Mutating a minibinder against a Bacillota HTH domain-containing protein

Target sequence: MLVKSDSEKEKKIVEDIITNDEQLKQQHELFVAEMAFKQEMINARKTLSLTQKDVSRLSGLSQQAVSRIENGASGTISTVIKYLNSLGYTLSIKKNC

Starting binder, 91 residues: PSELERLLMKRAIFATILRELREAARKGDREKLGELLEEIEPFRGSPIGELIYALTYRAYKGRVIKSLDRVIDILLQKLAEMNAEDEAAAQ

A model of the two together, with the target as the first chain:
Amino acid sequence: MLVKSDSEKEKKIVEDIITNDEQLKQQHELFVAEMAFKQEMINARKTLSLTQKDVSRLSGLSQQAVSRIENGASGTISTVIKYLNSLGYTLSIKKNC
Amino acid sequence: PSELERLLMKRAIFATILRELREAARKGDREKLGELLEEIEPFRGSPIGELIYALTYRAYKGRVIKSLDRVIDILLQKLAEMNAEDEAAAQ
Repeated sequence: MLVKSDSEKEKKIVEDIITNDEQLKQQHELFVAEMAFKQEMINARKTLSLTQKDVSRLSGLSQQAVSRIENGASGTISTVIKYLNSLGYTLSIKKNC
Repeated sequence: PSELERLLMKRAIFATILRELREAARKGDREKLGELLEEIEPFRGSPIGELIYALTYRAYKGRVIKSLDRVIDILLQKLAEMNAEDEAAAQ
């Protein structure tokens, strides 16, 4: 925390910055969503006590590809599906209502 | 150190990160940008920390961020204002 005991003040500072820049706002919202999804994948892997090397063996992806999925935004949908299938997950579409 | 002193020190570290980010992004210094991602990690979990992490990450991936200098300048000004306010309140 960079503001004395008040995360709402930090929220307002960020909101003021991004509200005045539509491109920055859209990029930031996309980034937050992507990082949240990647963190869920990492958490799922760690809950199963698997290393990135273990996922590489189970998925058929190179260890570099596994690392890139977890640490970067880039990756094909088939690569993400292979990663998730190796952990026993499937990828599906769910309507927000 | 006191609660205020810890806060001022944390803000000083963050301000240094912001200035280094500005320079590294201007130069396209990918190695330095990668180091900055690690230096920003302790600040994650807060709205400002997440914003700067996102911008640093995009710069690290080679994306041009037109507003980066403006965002950094705004934050450096806000940090200076908060320091002055908190120091005055401690009198």

The target is an HTH domain-containing protein from Bacillota, and the sequence may cover only one domain of it. The site is mostly helical, offering nonpolar side chains such as Leu2, Val14, Ile17 and Phe31 among charged ones such as Lys9, Glu10 and Asp21. The starting binder meets it with helices 1, 3 and 4 and nearby loops. Every structure and binding effect described here is computed, and nothing has been measured. Each candidate is built from, and compared with, the best design so far, called the reference.

1. The mutation p.Arg70Ile, in binder helix 4, is predicted to be harmful. Arg70 forms a salt bridge with target Asp21, whereas the isoleucine variant cannot be placed reliably on the target. A branched hydrocarbon may be a poor neighbor for a carboxylate, though no structure supports that inference. The starting design remains the reference.

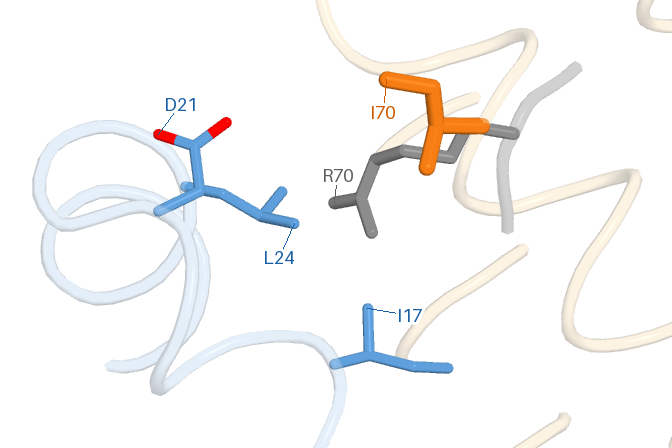
Binder p.Arg70Ile with target Ile17, Asp21 and Leu24, showing the old side chain in gray, the new one in orange and target residues in blue. Dashes in these pictures mark polar contacts in a single prediction; the text counts only contacts that most of the models share.

2. With p.Ile48His in helix 3, the candidate underperforms in silico. Ile48 rests against target Leu2, Glu10 and Ile13, and its backbone hydrogen-bonds to Glu10. Histidine yields no trustworthy binding arrangement, perhaps because its rigid ring fits this space badly. Ile48 stays.

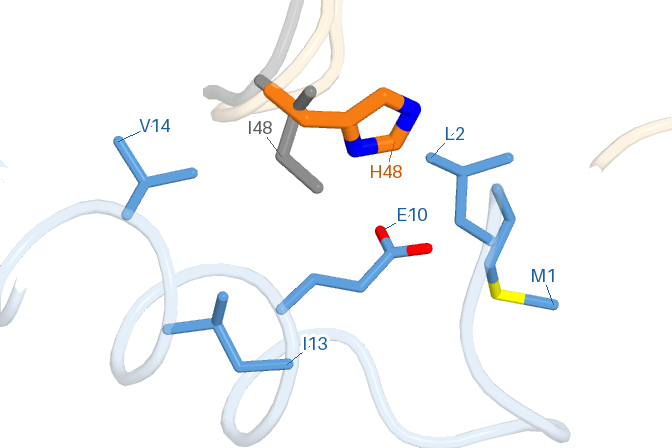
Binder p.Ile48His with target Met1, Leu2, Glu10, Ile13 and Val14.

3. The modelled interface improves with p.Ala54Phe, also in helix 3. Alanine reaches only target Phe31, while phenylalanine lies against Leu24, Gln27, His28 and Phe31. The large ring probably fills room that a methyl group leaves empty. The binder also shifts: helix 1 gives up the contacts of Arg11 and Phe14 with target Leu2, Leu7 moves from target Lys4 to Asp6, and Lys10 gains salt bridges to target Asp6 and Glu10. This candidate becomes the reference.

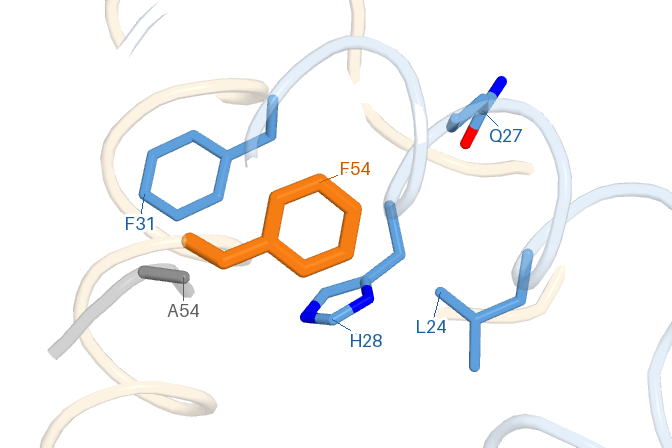
Binder p.Ala54Phe with target Leu24, Gln27, His28 and Phe31.

4. In helix 1, p.Glu3Leu is predicted to be harmless but brings no gain. Glu3 touches target Leu2 and hydrogen-bonds to the backbone of Val3. Leucine replaces that bond with nonpolar contact to Val3 while keeping Leu2, apparently an even exchange. The reference is unchanged.

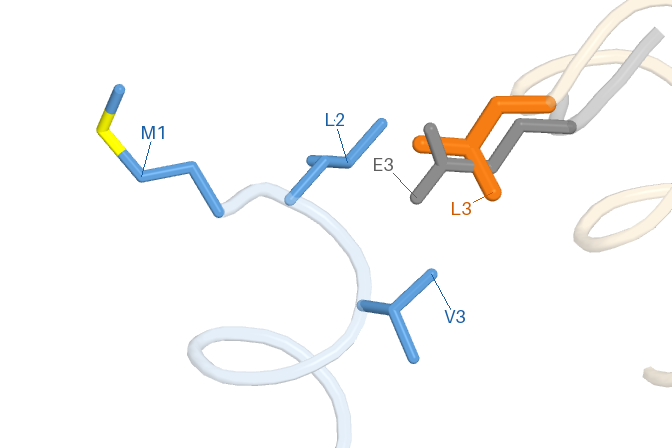
Binder p.Glu3Leu with target Met1, Leu2 and Val3.

5. Reversing the same charge with p.Glu3Arg has a neutral predicted effect. Arginine loses the glutamate's contacts and only grazes target Lys4 and Asp6, while binder Tyr57 picks up contact with target Gly72. Since acidic, nonpolar and basic side chains fare alike, position 3 seems to contribute little. Glu3 is kept.

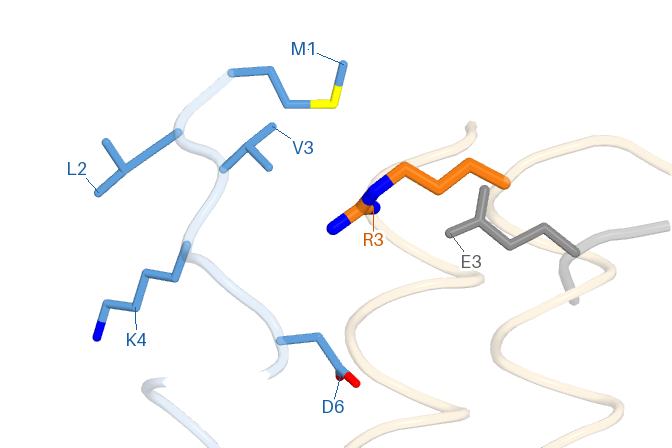
Binder p.Glu3Arg with target Met1, Leu2, Val3, Lys4 and Asp6.

6. Pairing p.Arg44Met, in the loop before helix 3, with p.Ile48Gln leaves predicted binding about level. Arg44 only brushes target Phe31, Met35 and Asn71, and methionine makes no lasting contact. Gln48 retains the packing and backbone hydrogen bond to target Glu10, and binder Glu50 gains a hydrogen bond to target His28. A flexible polar side chain thus appears acceptable at 48 in this setting. Neither mutation is retained.

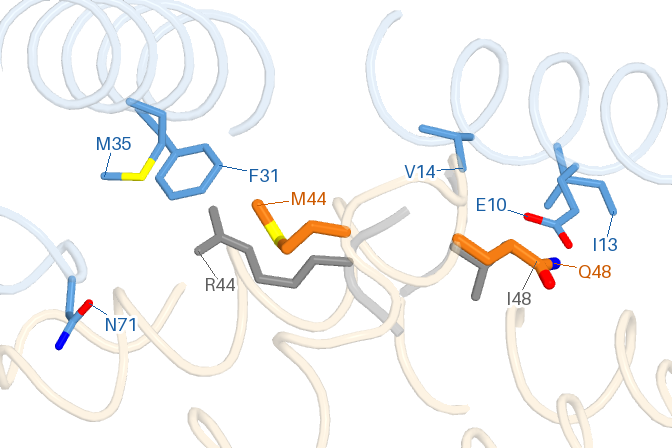
Binder p.Ile48Gln and p.Arg44Met with target Glu10, Ile13, Val14, Phe31, Met35 and Asn71.

7. The combination of p.Lys66Glu, in the loop before helix 4, and p.Asn83Asp, within that helix, performs like the reference in silico. Residue 66 skims target Gln23 with either charge, and residue 83 stays clear of the target in both forms. The added negative charge probably sits too far out to matter, and the pair is set aside.

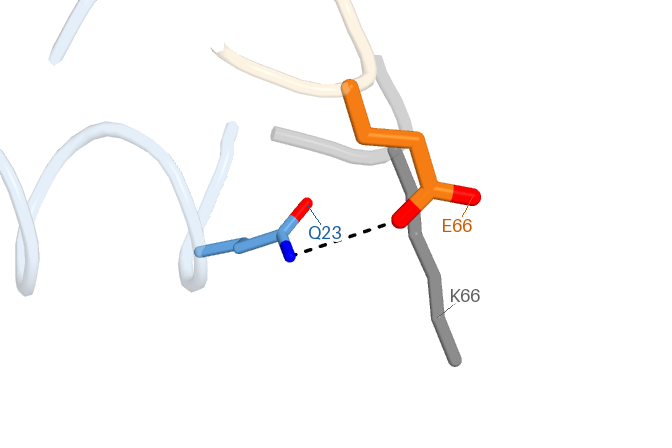
Binder p.Lys66Glu with target Gln23.

8. The modelled interface holds steady when p.Glu3Leu is combined with p.Leu7Met in helix 1. This time Leu3 scarcely reaches target Val3, and the glutamate's hydrogen bond and Leu2 contact are gone. Met7 leans on target Asp6 as the similarly sized leucine does. The reference stands.

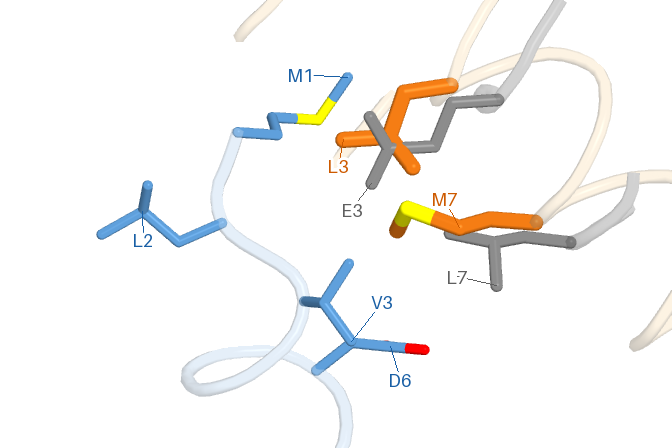
Binder p.Glu3Leu and p.Leu7Met with target Met1, Leu2, Val3 and Asp6.

9. Together, p.Arg44Val and p.Arg70Asp are predicted to be harmless, with no advantage. Both new side chains lack stable target contacts, so the light touch of loop residue 44 and the salt bridge from helix 4 to target Asp21 disappear. Binder Glu50 again bonds to target His28, which may compensate. The bridge looks dispensable here, so its loss alone may not explain candidate 1, although that candidate had a different reference. Both arginines stay.

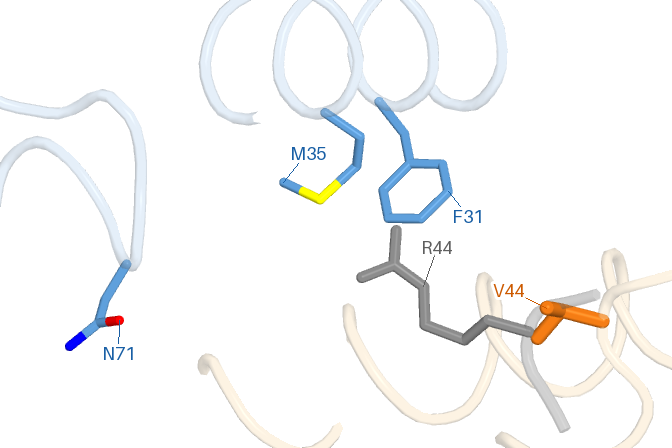
Binder p.Arg44Val with target Phe31, Met35 and Asn71.

10. For p.Phe54Leu in helix 3 with p.Leu75Ala in helix 4, the predicted effect is strongly negative. In the reference, Phe54 covers target Leu24, Gln27, His28 and Phe31, and Leu75 meets target Ile17. The double mutant has no dependable docked structure. Shrinking both side chains plausibly removes too much nonpolar packing, but their shares cannot be separated. The candidate is dropped.

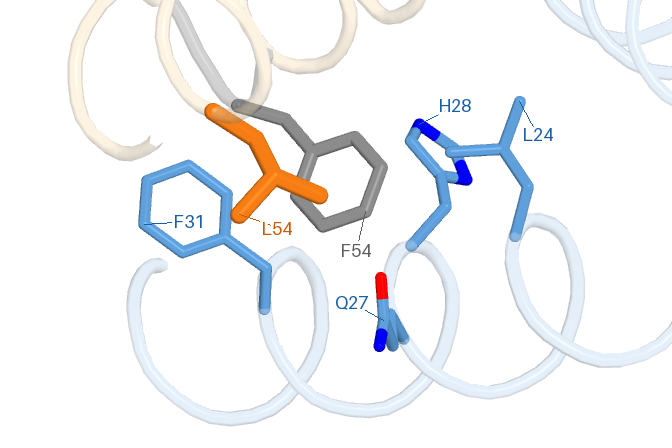
Binder p.Phe54Leu with target Leu24, Gln27, His28 and Phe31.

11. Enlarging a helix 1 ring through p.Phe14Trp makes no appreciable difference to predicted binding. Phenylalanine hardly reaches target Glu10, whereas tryptophan settles against it. Binder Tyr57 and Tyr60 also gain contact with target Gly72 and Ala73, respectively. These additions do not translate into a benefit, and Phe14 remains.

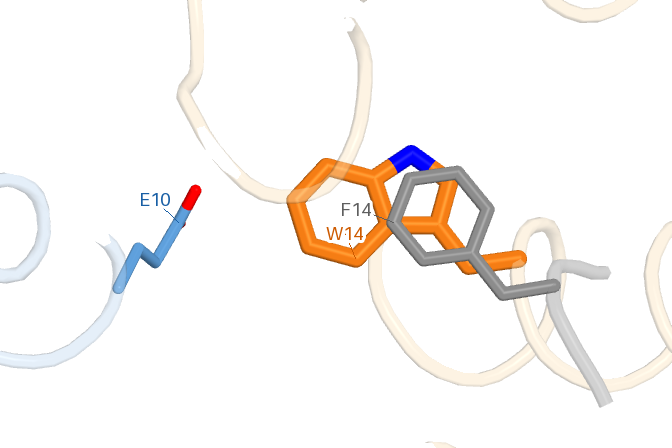
Binder p.Phe14Trp with target Glu10.

12. Two helix 3 mutations, p.Ile48Leu and p.Arg58Ala, are jointly predicted to boost binding. Leu48 keeps the same packing and backbone bond to target Glu10, while Ala58 largely gives up the arginine's contact with target Gln27. The gains appear in the following loop, where binder Arg63 forms a salt bridge with target Glu34 and the Val64 backbone hydrogen-bonds to target Gln23 and Gln27. Removing the long arginine may let this loop approach, and leucine generally suits a helix better than isoleucine, but neither mutation is tested alone. Both enter the new reference.

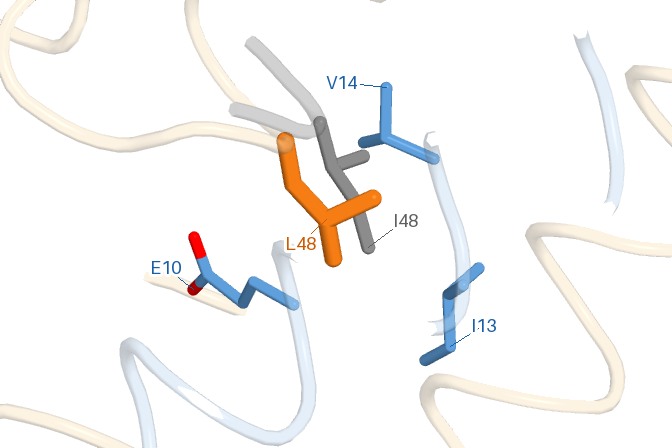
Binder p.Ile48Leu with target Glu10, Ile13 and Val14.

13. Removing a hydroxyl from helix 3 with p.Tyr57Phe is neutral in silico. Tyr57 hydrogen-bonds to target Glu34 and the Gly72 backbone. Phenylalanine loses these bonds but preserves the packing against Phe31, Met35 and Gly72, suggesting that the hydroxyl adds little beyond what the ring supplies. Tyrosine is kept.

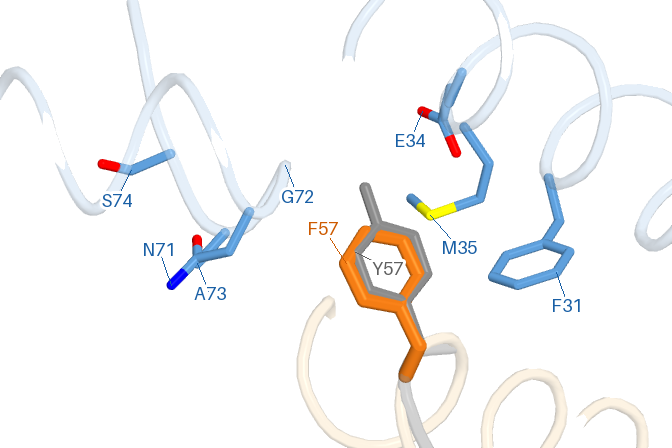
Binder p.Tyr57Phe with target Phe31, Glu34, Met35, Asn71, Gly72, Ala73 and Ser74.

14. The predicted effect of p.Leu4His, in helix 1, is negligible. Leucine has only marginal contact with target Leu2, and histidine has none that persists, so there is probably little to lose. Binder Met82 also loses contact with target Lys9 without evident cost. The reference carries on.

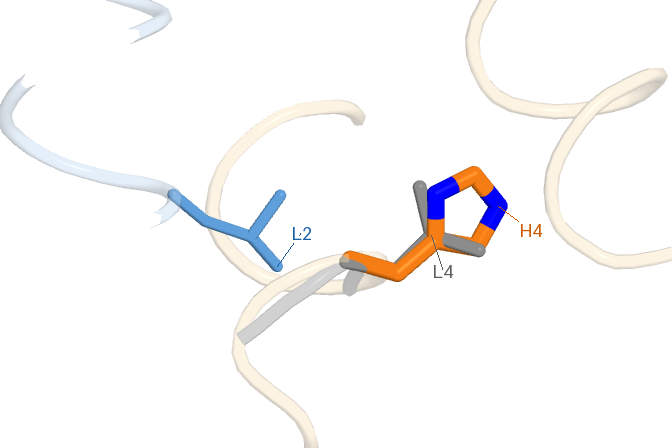
Binder p.Leu4His with target Leu2.

15. The modelled interface deteriorates when p.Phe54Val in helix 3 accompanies p.Arg63Gly in the following loop. Valine still touches target His28 and Phe31 but no longer Leu24 or Gln27, and glycine forfeits the salt bridge to Glu34. Also lost are binder Glu50's packing on Phe31 and the hydrogen bonds from binder Tyr57 to Gly72 and Val64 to Gln27. New contacts from binder Leu51, Leu55 and Tyr57 to target Ile17, Leu24 and Ala73, respectively, do not make up the difference. Either mutation could be responsible, and both are discarded.

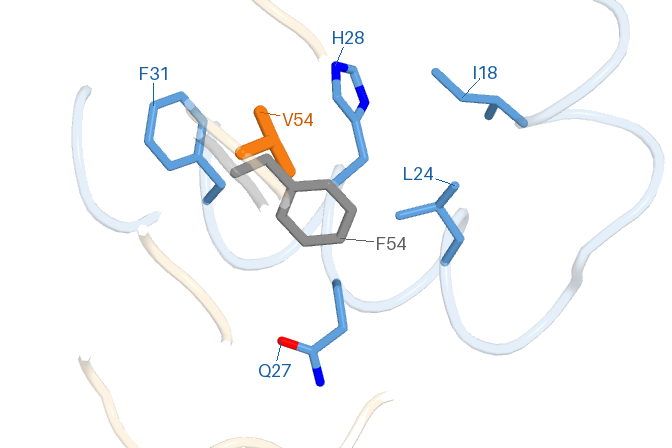
Binder p.Phe54Val with target Ile18, Leu24, Gln27, His28 and Phe31.

16. With p.Val64Tyr in that same loop, predicted binding is essentially unchanged. Both residues hydrogen-bond to target Gln23 and Gln27 through their backbone, which likely explains why the larger side chain makes no difference. Val64 is retained.

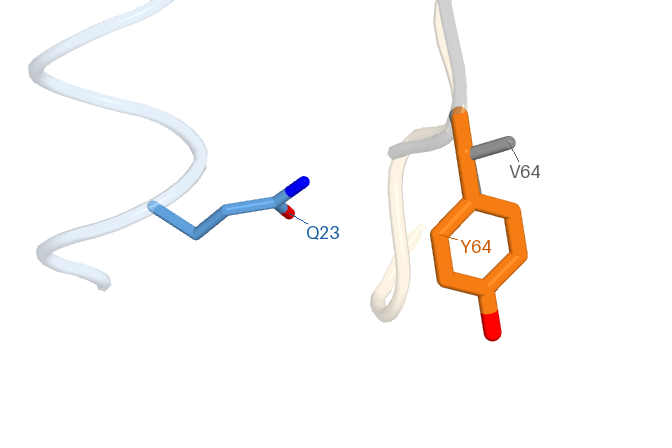
Binder p.Val64Tyr with target Gln23.

The best design overall is candidate 12, carrying p.Ile48Leu, p.Ala54Phe and p.Arg58Ala. It far outperforms the starting binder in silico, and its interface is predicted with confidence.

Final sequence: PSELERLLMKRAIFATILRELREAARKGDREKLGELLEEIEPFRGSPLGELIYFLTYAAYKGRVIKSLDRVIDILLQKLAEMNAEDEAAAQ

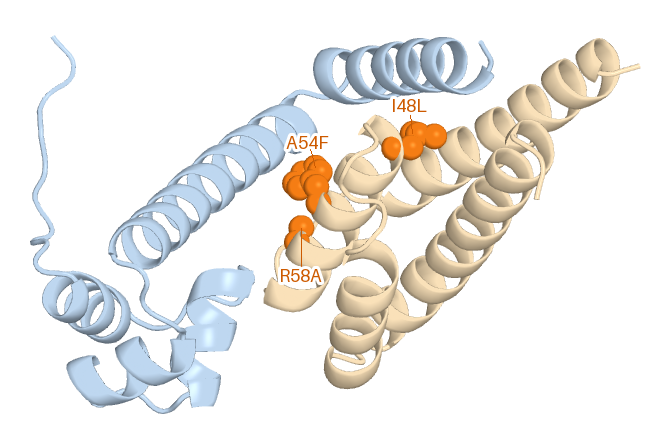
The whole final complex, with the target in pale blue, the binder in pale orange and side chains that differ from the start as orange spheres.

The predictions favor a large aromatic side chain at binder position 54, against target Leu24, Gln27, His28 and Phe31; this is the only gain traced to a single mutation. They also favor leucine at 48 together with alanine at 58, with the loop reaching target Glu34 through Arg63 and Gln23 and Gln27 through its backbone. Either tyrosine or phenylalanine serves at 57.

The modelled interface also rests on nonpolar binder residues, mostly untested individually: Leu51 on target Val14, and Val71, Ile74 and Leu75 on Ile17. Around them, binder Lys10 and Arg11 pair with target Asp6, and Glu85 and Asp86 with target Lys9. Binder positions 3, 4, 7, 14, 44, 64, 66 and 83 tolerate the substitutions tried, without predicted gain. The predictions argue against histidine at 48, isoleucine at 70, and shrinking Phe54 together with either Leu75 or Arg63.